# Interface changes in a nanobody designed against acyl carrier protein

The target is acyl carrier protein from a Gammaproteobacteria bacterium.

Target sequence: MSQQIEDYIVTHIAERRGIAEGEVDRQADMFENGYIDSLAVFNMILLLEERFGVRLTEQTLVDPSIYTVHGLAATIGRQIAGT

Starting nanobody, numbered sequentially along the chain: QVQLVESGGGLVQAGGSLRLSCAASGYSISNFVMGWYRQAPGKERELVAGINDYGDRTYYADSVKGRFTISRDNAKNTVYLQMNSLKPEDTAVYYCAAERAQRGSKTYWGQGTQVTVSS

Structure prediction before any mutation:
């Protein structure tokens, strides 16, 4: 589940940036690496909610763990599992 | 290509209100997430408000929560920013921005409109 979510985010960034999926660092901070900006984050969160059937709370969205591809995917995966 | 044109900026006293408009052309904004950014001289551009394509989800920066309201009218292809209780620190060029609500989308920018809040 988390890898499927991770792969979706990677594809989104790669298509947005015009780079190969292997060039996306899943552990790097997406903002500091220029992968995404604030409106793009808002849009991406909405896309993920629709794609994976979740609703992210404000509490989740302020958690710094979501700043990486890996961390965001793990957070969504936990919500799907109900943990 | 979507084209975005902002209007409604100007000079206003602190405590006052302004309503910004962003008229879109080229494409319907019904498939777009819309946002308002601002940039003061010498500072980085910051997102102050965002709204999803359906209009039922919004985002606000902490500095503007309770004072600013983003809205959209898809029939008029227009997005608004209602700015109340304005402060001198709200002085900036305000930019409309749009992204398609789809994977891999890029950001489209307007030219900006100046808002100046005097004390």
């Amino acid at each position: 589940m988390s890898q499927q979510i991770e792969d979706y985010i990677v594809t989104h960034i790669a298509e947005r940036r015009g780079i190969a999926e292997g060039e996306v660092d899943r552990q790097a901070d997406m903002f500091e690496n220029g992968y995404i900006d604030s409106l793009a984050v808002f849009n991406m969160i909405l896309l993920l909610e629709e794609r994976f059937g979740v609703r992210l709370t404000e509490q989740t969205l302020v958690d710094p763990s979501i700043y990486t591809v890996h961390g965001l995917a793990a957070t969504i995966g936990r919500q799907i599992a109900g943990t | 290509q979507v084209q975005l044109v902002e209007s409604g900026g100007g000079l206003v006293q602190a405590g006052g209100s302004l309503r910004l408009s962003c008229a879109a052309s080229g494409y319907s904004i019904s498939n777009f997430v819309m946002g308002w950014y601002r940039q003061a001289p010498g500072k980085e551009r910051e997102l102050v408000a965002g709204i999803n394509d359906y209009g039922d989800r919004t985002y606000y920066a902490d500095s503007v929560k309770g004072r600013f309201t983003i809205s959209r009218d898809n029939a008029k292809n227009t997005v608004y920013l209602q700015m109340n209780s304005l402060k001198p620190e709200d002085t900036a060029v305000y930019y409309c921005a749009a992204e398609r609500a789809q994977r891999g989308s890029k950001t489209y920018w307007g030219q900006g409109t100046q808002v100046t809040v005097s004390s």

All structures and effects described here are computational predictions, and no binding was measured.

## CDR contacts along the target's Phe42 helix

The first candidate applies R57L + A101Q + G104N to the starting design, which serves as the template. In CDR2, Arg57 forms a salt bridge with target Glu49 and lies against Leu46 and Arg55. In CDR3, Ala101 grazes target Asn43 and Leu47, and the Gly104 backbone hydrogen-bonds to target His12. The set is predicted to be severely damaging. No reliable binding pose remains; losing the salt bridge or the flexible glycine could each contribute.

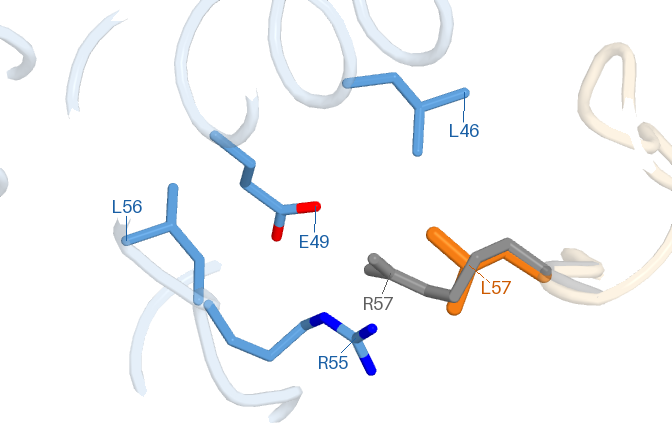
R57L overlaid on the template pose near target Leu46, Glu49 and Arg55, with the old side chain gray, the new one orange and target residues blue. Only one of the repeated predictions is pictured each time, with dashes for its possible hydrogen bonds; the text goes by what most predictions agree on, which may be fewer bonds.

V33L + G104Y + K106Y alters a CDR1 valine seated on target Phe42 and Asn43, the glycine bonded to target His12, and a lysine that skims target Arg16. This combination is computed to be strongly unfavorable. The nanobody cannot be placed with confidence, perhaps because positions 33 and 104 have little room for larger side chains.

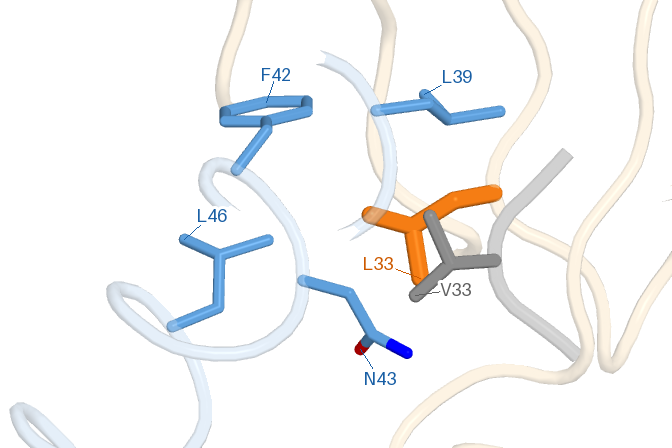
V33L beside target Leu39, Phe42, Asn43 and Leu46.

In T58I + A98V, both original residues are peripheral: Thr58 brushes target Phe42, and Ala98 brushes target Leu39. The pair is predicted to be tolerated, without gain, and is not adopted. Ile58 has no consistent partner and Val98 still only skims Leu39, so the added hydrophobic surface apparently goes unused.

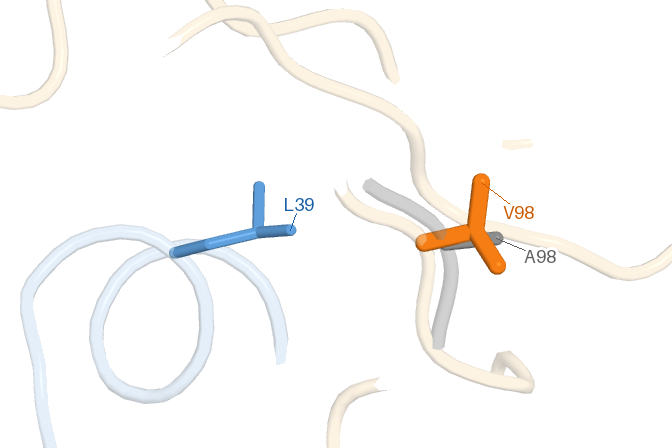
A98V and target Leu39.

The next candidate is N31D + A101F + R103P. Asn31 has no regular contact, Ala101 sits at the edge of target Asn43 and Leu47, and Arg103 lies along target Tyr8, Thr11 and His12 while pairing with Glu15. The net effect is computed to be neutral, and the template stays. Phe101 now rests on target Leu46, Leu47 and Glu50, whereas Pro103 gives up the salt bridge and keeps only glancing contacts; Asp31 remains unengaged. New aromatic packing may offset the loss of the arginine.

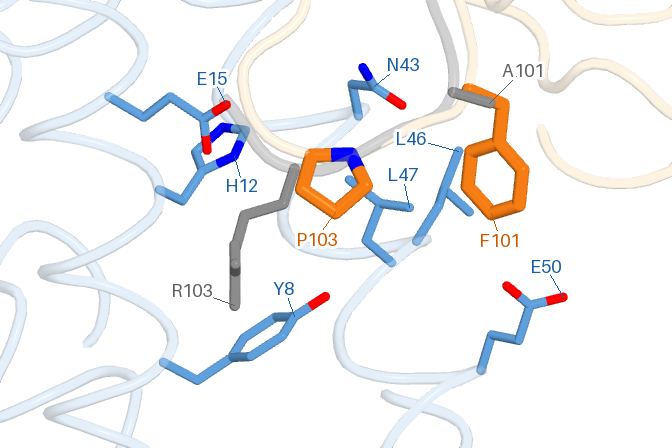
R103P and A101F among target Tyr8, His12, Glu15, Leu46, Leu47 and Glu50.

G50Y + T58S replaces two CDR2 residues that each just reach target Phe42. A large unfavorable effect is computed, with no dependable pose. Since the threonine change is conservative, the likelier cause is a tyrosine ring crowding Phe42 where glycine had no side chain.

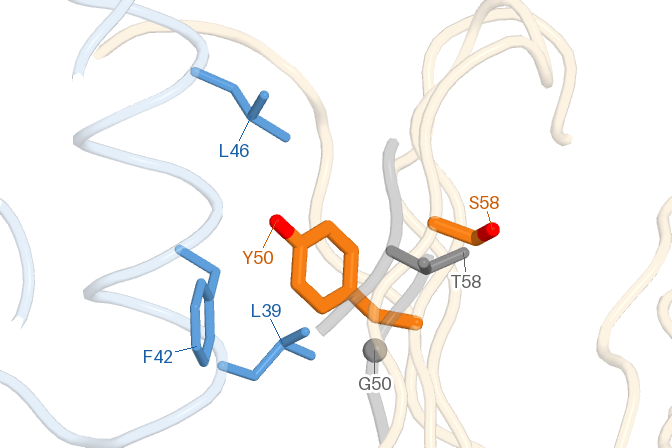
G50Y and T58S facing target Leu39, Phe42 and Leu46.

V33L + R100Q changes the valine on target Phe42 and Asn43 along with Arg100, whose backbone hydrogen-bonds to that same asparagine. The candidate is predicted to be damaging, and its placement is uncertain. Glutamine could in principle keep a backbone bond, so suspicion falls on Leu33, although it is not tested alone.

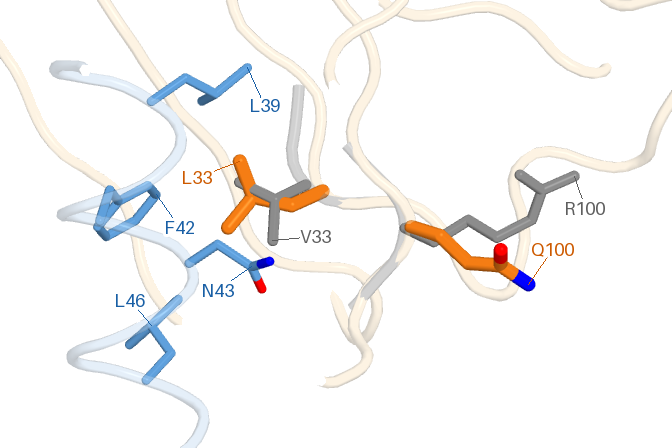
V33L and R100Q with target Leu39, Phe42, Asn43 and Leu46.

R57Q + A97L + S105G involves the arginine paired with target Glu49, an alanine grazing target Leu39, and a serine that hydrogen-bonds to target Asn43 and, through its backbone, to Arg16. Together they are computed to be highly unfavorable. No trustworthy complex emerges. Lost charge, added bulk and a looser CDR3 are all plausible causes.

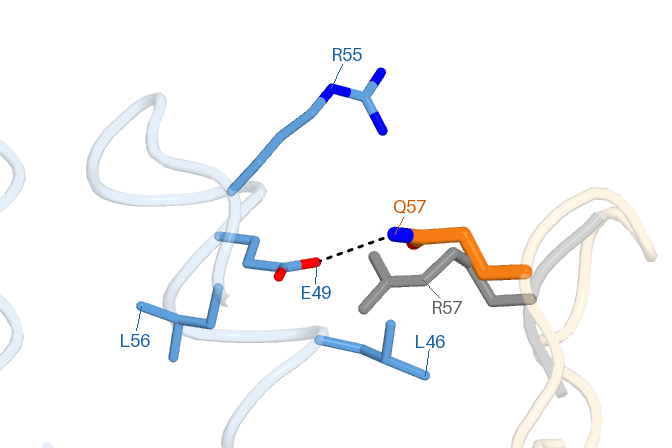
R57Q near target Leu46, Glu49, Arg55 and Leu56.

R57S + A97G shortens both the arginine spanning target Leu46, Glu49 and Arg55 and the alanine near target Leu39. This is predicted to be damaging and leaves the pose unresolved. Leucine, glutamine and serine at position 57 have now all appeared in poorer candidates, which suggests that a long cationic side chain suits Glu49 despite the like charge of target Arg55.

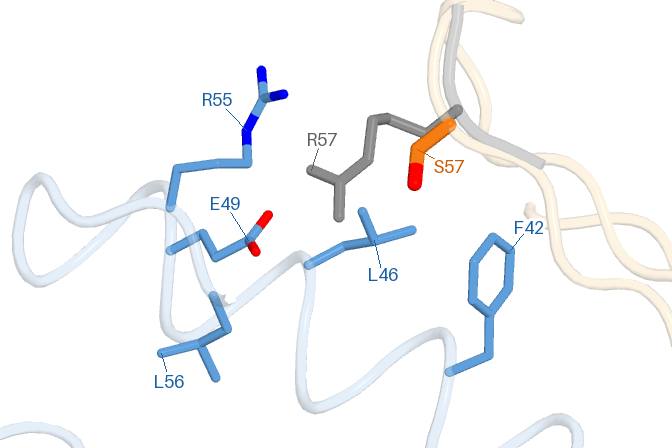
R57S overlaid on the template pose near target Phe42, Leu46, Glu49 and Arg55.

G50A + Q102R + K106T acts on three lightly engaged residues: Gly50 by target Phe42, Gln102 by target His12, Asn43 and Leu47, and Lys106 by target Arg16. The candidate is predicted to be advantageous and becomes the template. Ala50 and nearby binder Asn52 now press against Phe42. Arg102 forms a salt bridge with target Glu50, lies on target Leu46 and Leu47, and bonds to Asn43 through its backbone. Thr106 has no steady partner, but the binder's Gly104 backbone gains a bond to Arg16. A methyl group probably fits where tyrosine could not, and arginine appears to suit a hydrophobic patch with an acidic rim, though their contributions cannot be separated.

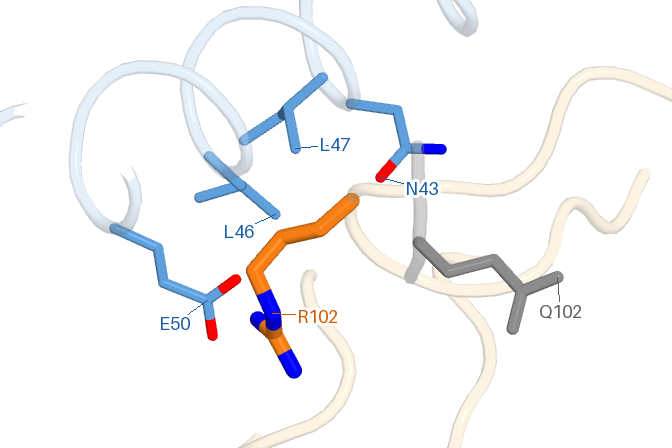
Q102R with target Asn43, Leu46, Leu47 and Glu50, the earlier binder overlaid on the candidate's pose.

G35R + A101S changes two small residues in marginal contact with target Leu39 and Asn43, respectively. The result is computed to be very unfavorable, and no convincing pose is found. A long, charged side chain may be hard to accommodate next to hydrophobic Leu39.

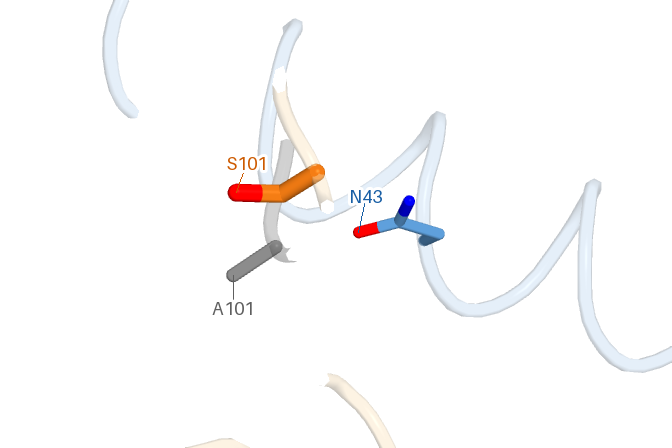
A101S overlaid on the template pose beside target Asn43.

## CDR3 between target Glu15 and Glu50

In M34T + S105K, Met34 only grazes target Leu39, and Ser105 in the current template only grazes target Arg16. The pair is computed to be favorable, and both changes are carried forward. Thr34 stays marginal, while Lys105 reaches target His12 and Glu15 and forms a salt bridge with the latter. That charge pair is the most visible explanation, although an effect of Thr34 within the nanobody is possible.

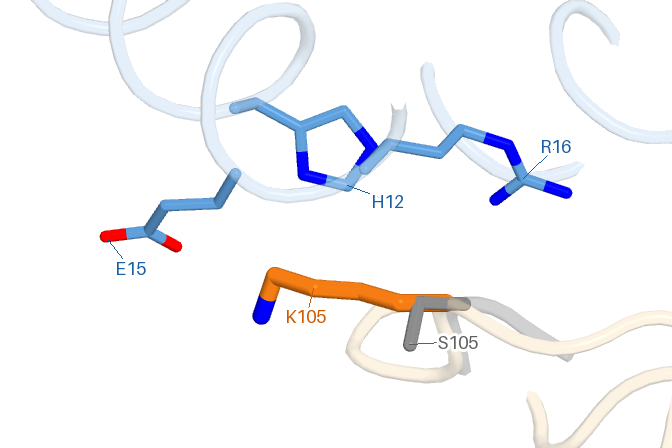
S105K with target His12, Glu15 and Arg16.

R102Q + K105G removes the positive charges paired with target Glu50 and Glu15. Predicted to be damaging, it is set aside. Gln102 keeps the backbone bond to target Asn43 and the contact with target Leu47, but offers Glu50 only a hydrogen bond, and Gly105 merely skims target Arg16. Loss of the salt bridges probably accounts for the decline.

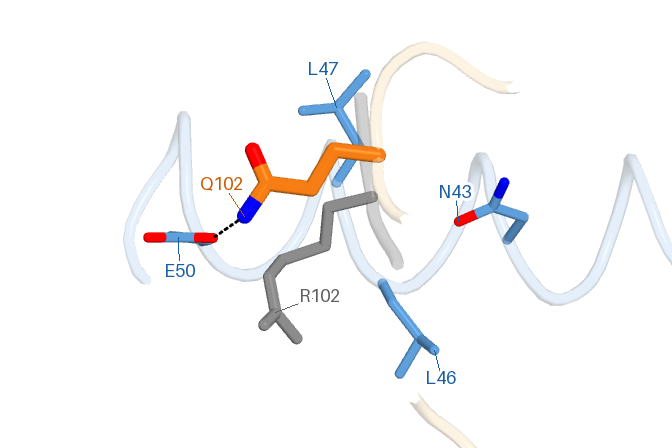
R102Q against target Asn43, Leu46, Leu47 and Glu50.

A98Y + R102K enlarges the alanine bordering target Leu39 and exchanges the arginine paired with target Glu50 for another cation. The effect is computed to be unfavorable. Lys102 reproduces the arginine's interactions and Tyr98 hardly meets Leu39, so the contacts do not explain the result.

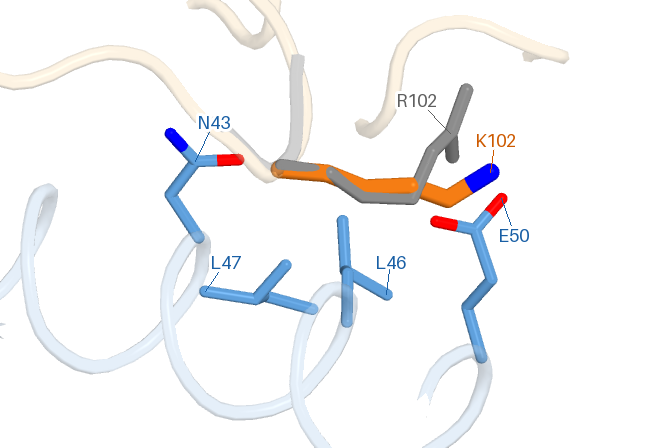
R102K against target Asn43, Leu46, Leu47 and Glu50.

## The CDR1 and CDR2 margins and the base of CDR3

I51P + R103W + T107R replaces Ile51, at the fringe of target Phe42; Arg103, now resting on target Leu47; and Thr107, in faint contact with target Arg16. These changes are predicted to be highly damaging, with no credible pose. Proline may distort the strand leading into CDR2, and Arg107 could repel Arg16.

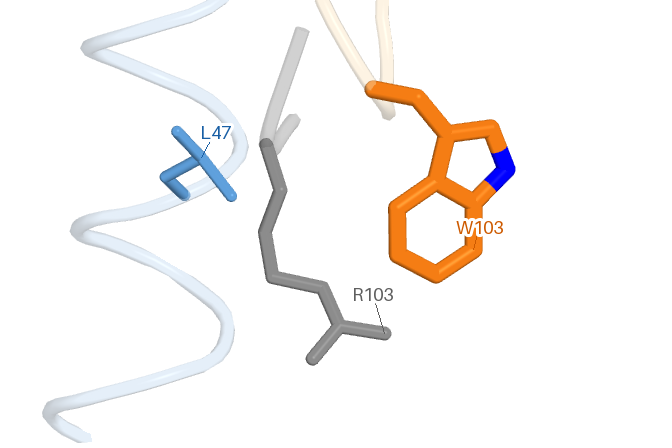
R103W and target Leu47.

I29L + D53E makes two conservative changes, at an isoleucine with no consistent target contact and an aspartate that just reaches target Leu46. The candidate is computed to be unfavorable. Neither new residue engages the target steadily, and binder Lys65 even gains a salt bridge with target Glu58, so the interface offers no clear reason.

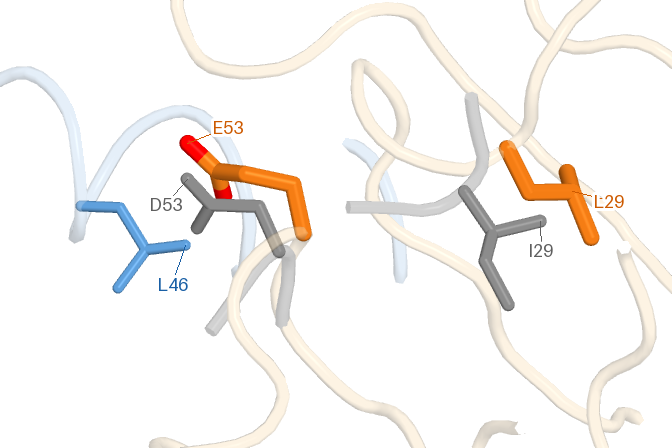
D53E and I29L with target Leu46.

D53E + E99D combines the same change near target Leu46 with a shortening of Glu99, which pairs with target Arg16 and hydrogen-bonds to target Asn43. This pair is predicted to be advantageous and gives the new template. Asp99 keeps both interactions, and Glu53 remains peripheral. In the framework, Tyr37 adds packing and a hydrogen bond to the backbone of target Ser38, and Asp62 meets target Val62, while some packing by binder Leu47, Asn52 and Arg102 is lost. Because D53E also occurs in the preceding, poorer candidate, Asp99 is the likelier contributor, perhaps by letting the nanobody settle differently, but neither change is isolated.

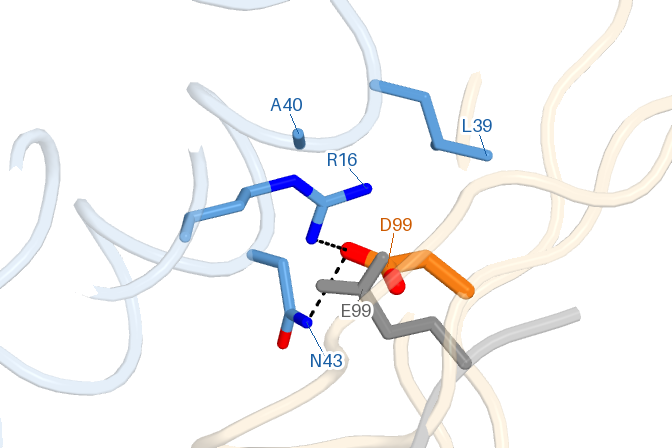
E99D among target Arg16, Leu39, Ala40 and Asn43.

V33L + G35L + A101N enlarges the valine now touching target Leu39, Phe42 and Asn43, together with two small residues bordering Leu39 and Asn43. The combination is computed to be strongly unfavorable, and the binding mode becomes uncertain. As with the earlier candidates altered at positions 33 and 35, crowding against the target helix is a reasonable inference.

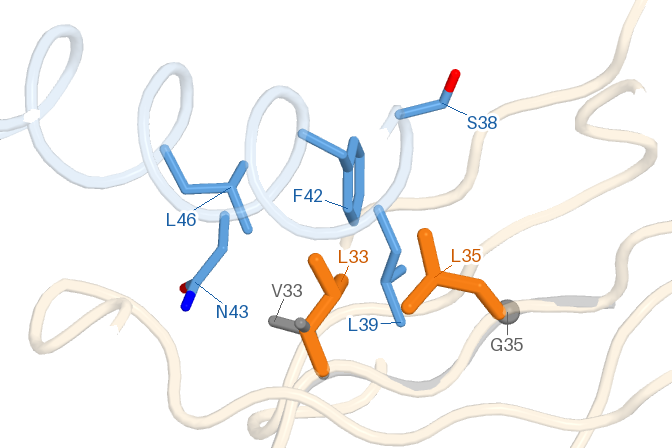
V33L and G35L overlaid on the template pose near target Ser38, Leu39, Phe42 and Asn43.

G104Q + T107N changes the glycine whose backbone bonds to target Arg16 and the threonine that now hydrogen-bonds to target Arg16 and Asp37. A severely damaging effect is predicted, and the template is kept. Gln104 has no stable contact, Asn107 only brushes Asp37, and the framework loses its Tyr37 contacts with target Ser38 and its Asp62 contact with target Val62. The polar network around Arg16 and Asp37 therefore seems to help position the whole nanobody.

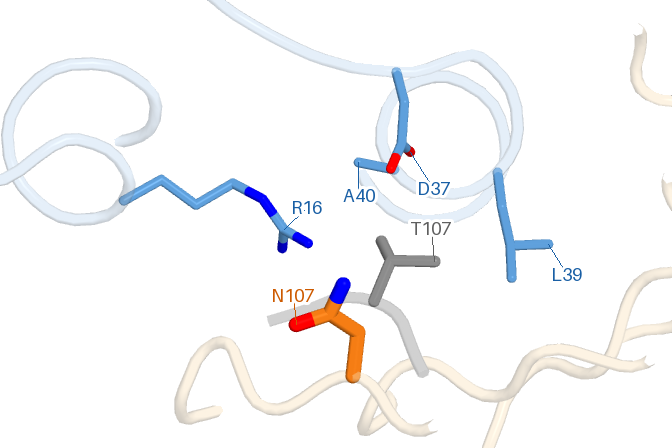
T107N near target Arg16, Asp37, Leu39 and Ala40.

## The whole interface

The best design carries M34T + G50A + D53E + E99D + Q102R + S105K + K106T. It is computed to be far more favorable than the starting nanobody, and its interface is modelled with confidence.

Final sequence: QVQLVESGGGLVQAGGSLRLSCAASGYSISNFVTGWYRQAPGKERELVAAINEYGDRTYYADSVKGRFTISRDNAKNTVYLQMNSLKPEDTAVYYCAADRARRGKTTYWGQGTQVTVSS

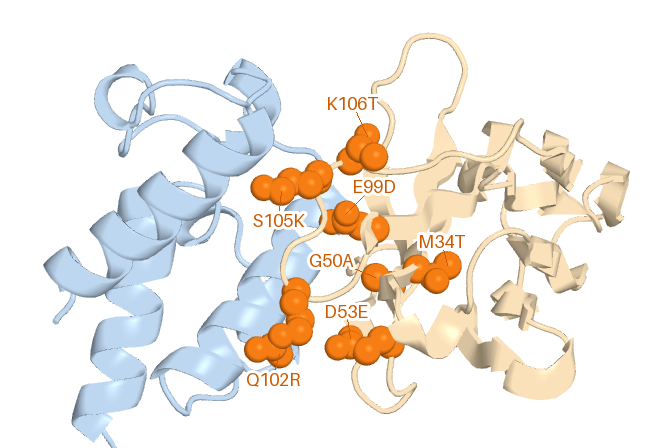
The final complex, with the target pale blue, the binder pale orange and side chains that differ from the start as orange spheres.

The predictions favor a binder that covers target Leu39, Phe42 and Asn43 with compact residues, Val33 and Ala50, flanked by aromatics: Tyr37 at target Asp37 to Leu39, and Tyr59 at target Phe42 and Leu61. Around this center they favor complementary charges, with Arg57 at target Glu49, Arg102 at target Glu50, and an acid at position 99, aspartate in the best design, at target Arg16. Lys105 pairs with target Glu15 when introduced, but that contact is not among those of the final model, so its role is less certain. Hydrogen bonds complete the interface, from the backbone of binder residues 100 and 102 to target Asn43, from Gly104 to target Arg16, and from Thr107 to target Arg16 and Asp37.

The predictions disfavor leucine at binder position 33, bulky residues at 35 and 50, loss of the arginines at 57 and 102, and replacement of Gly104 or Thr107. Every candidate combines several changes, so these preferences are inferred from patterns across candidates and are best supported where the pattern recurs, at positions 33, 57 and 104.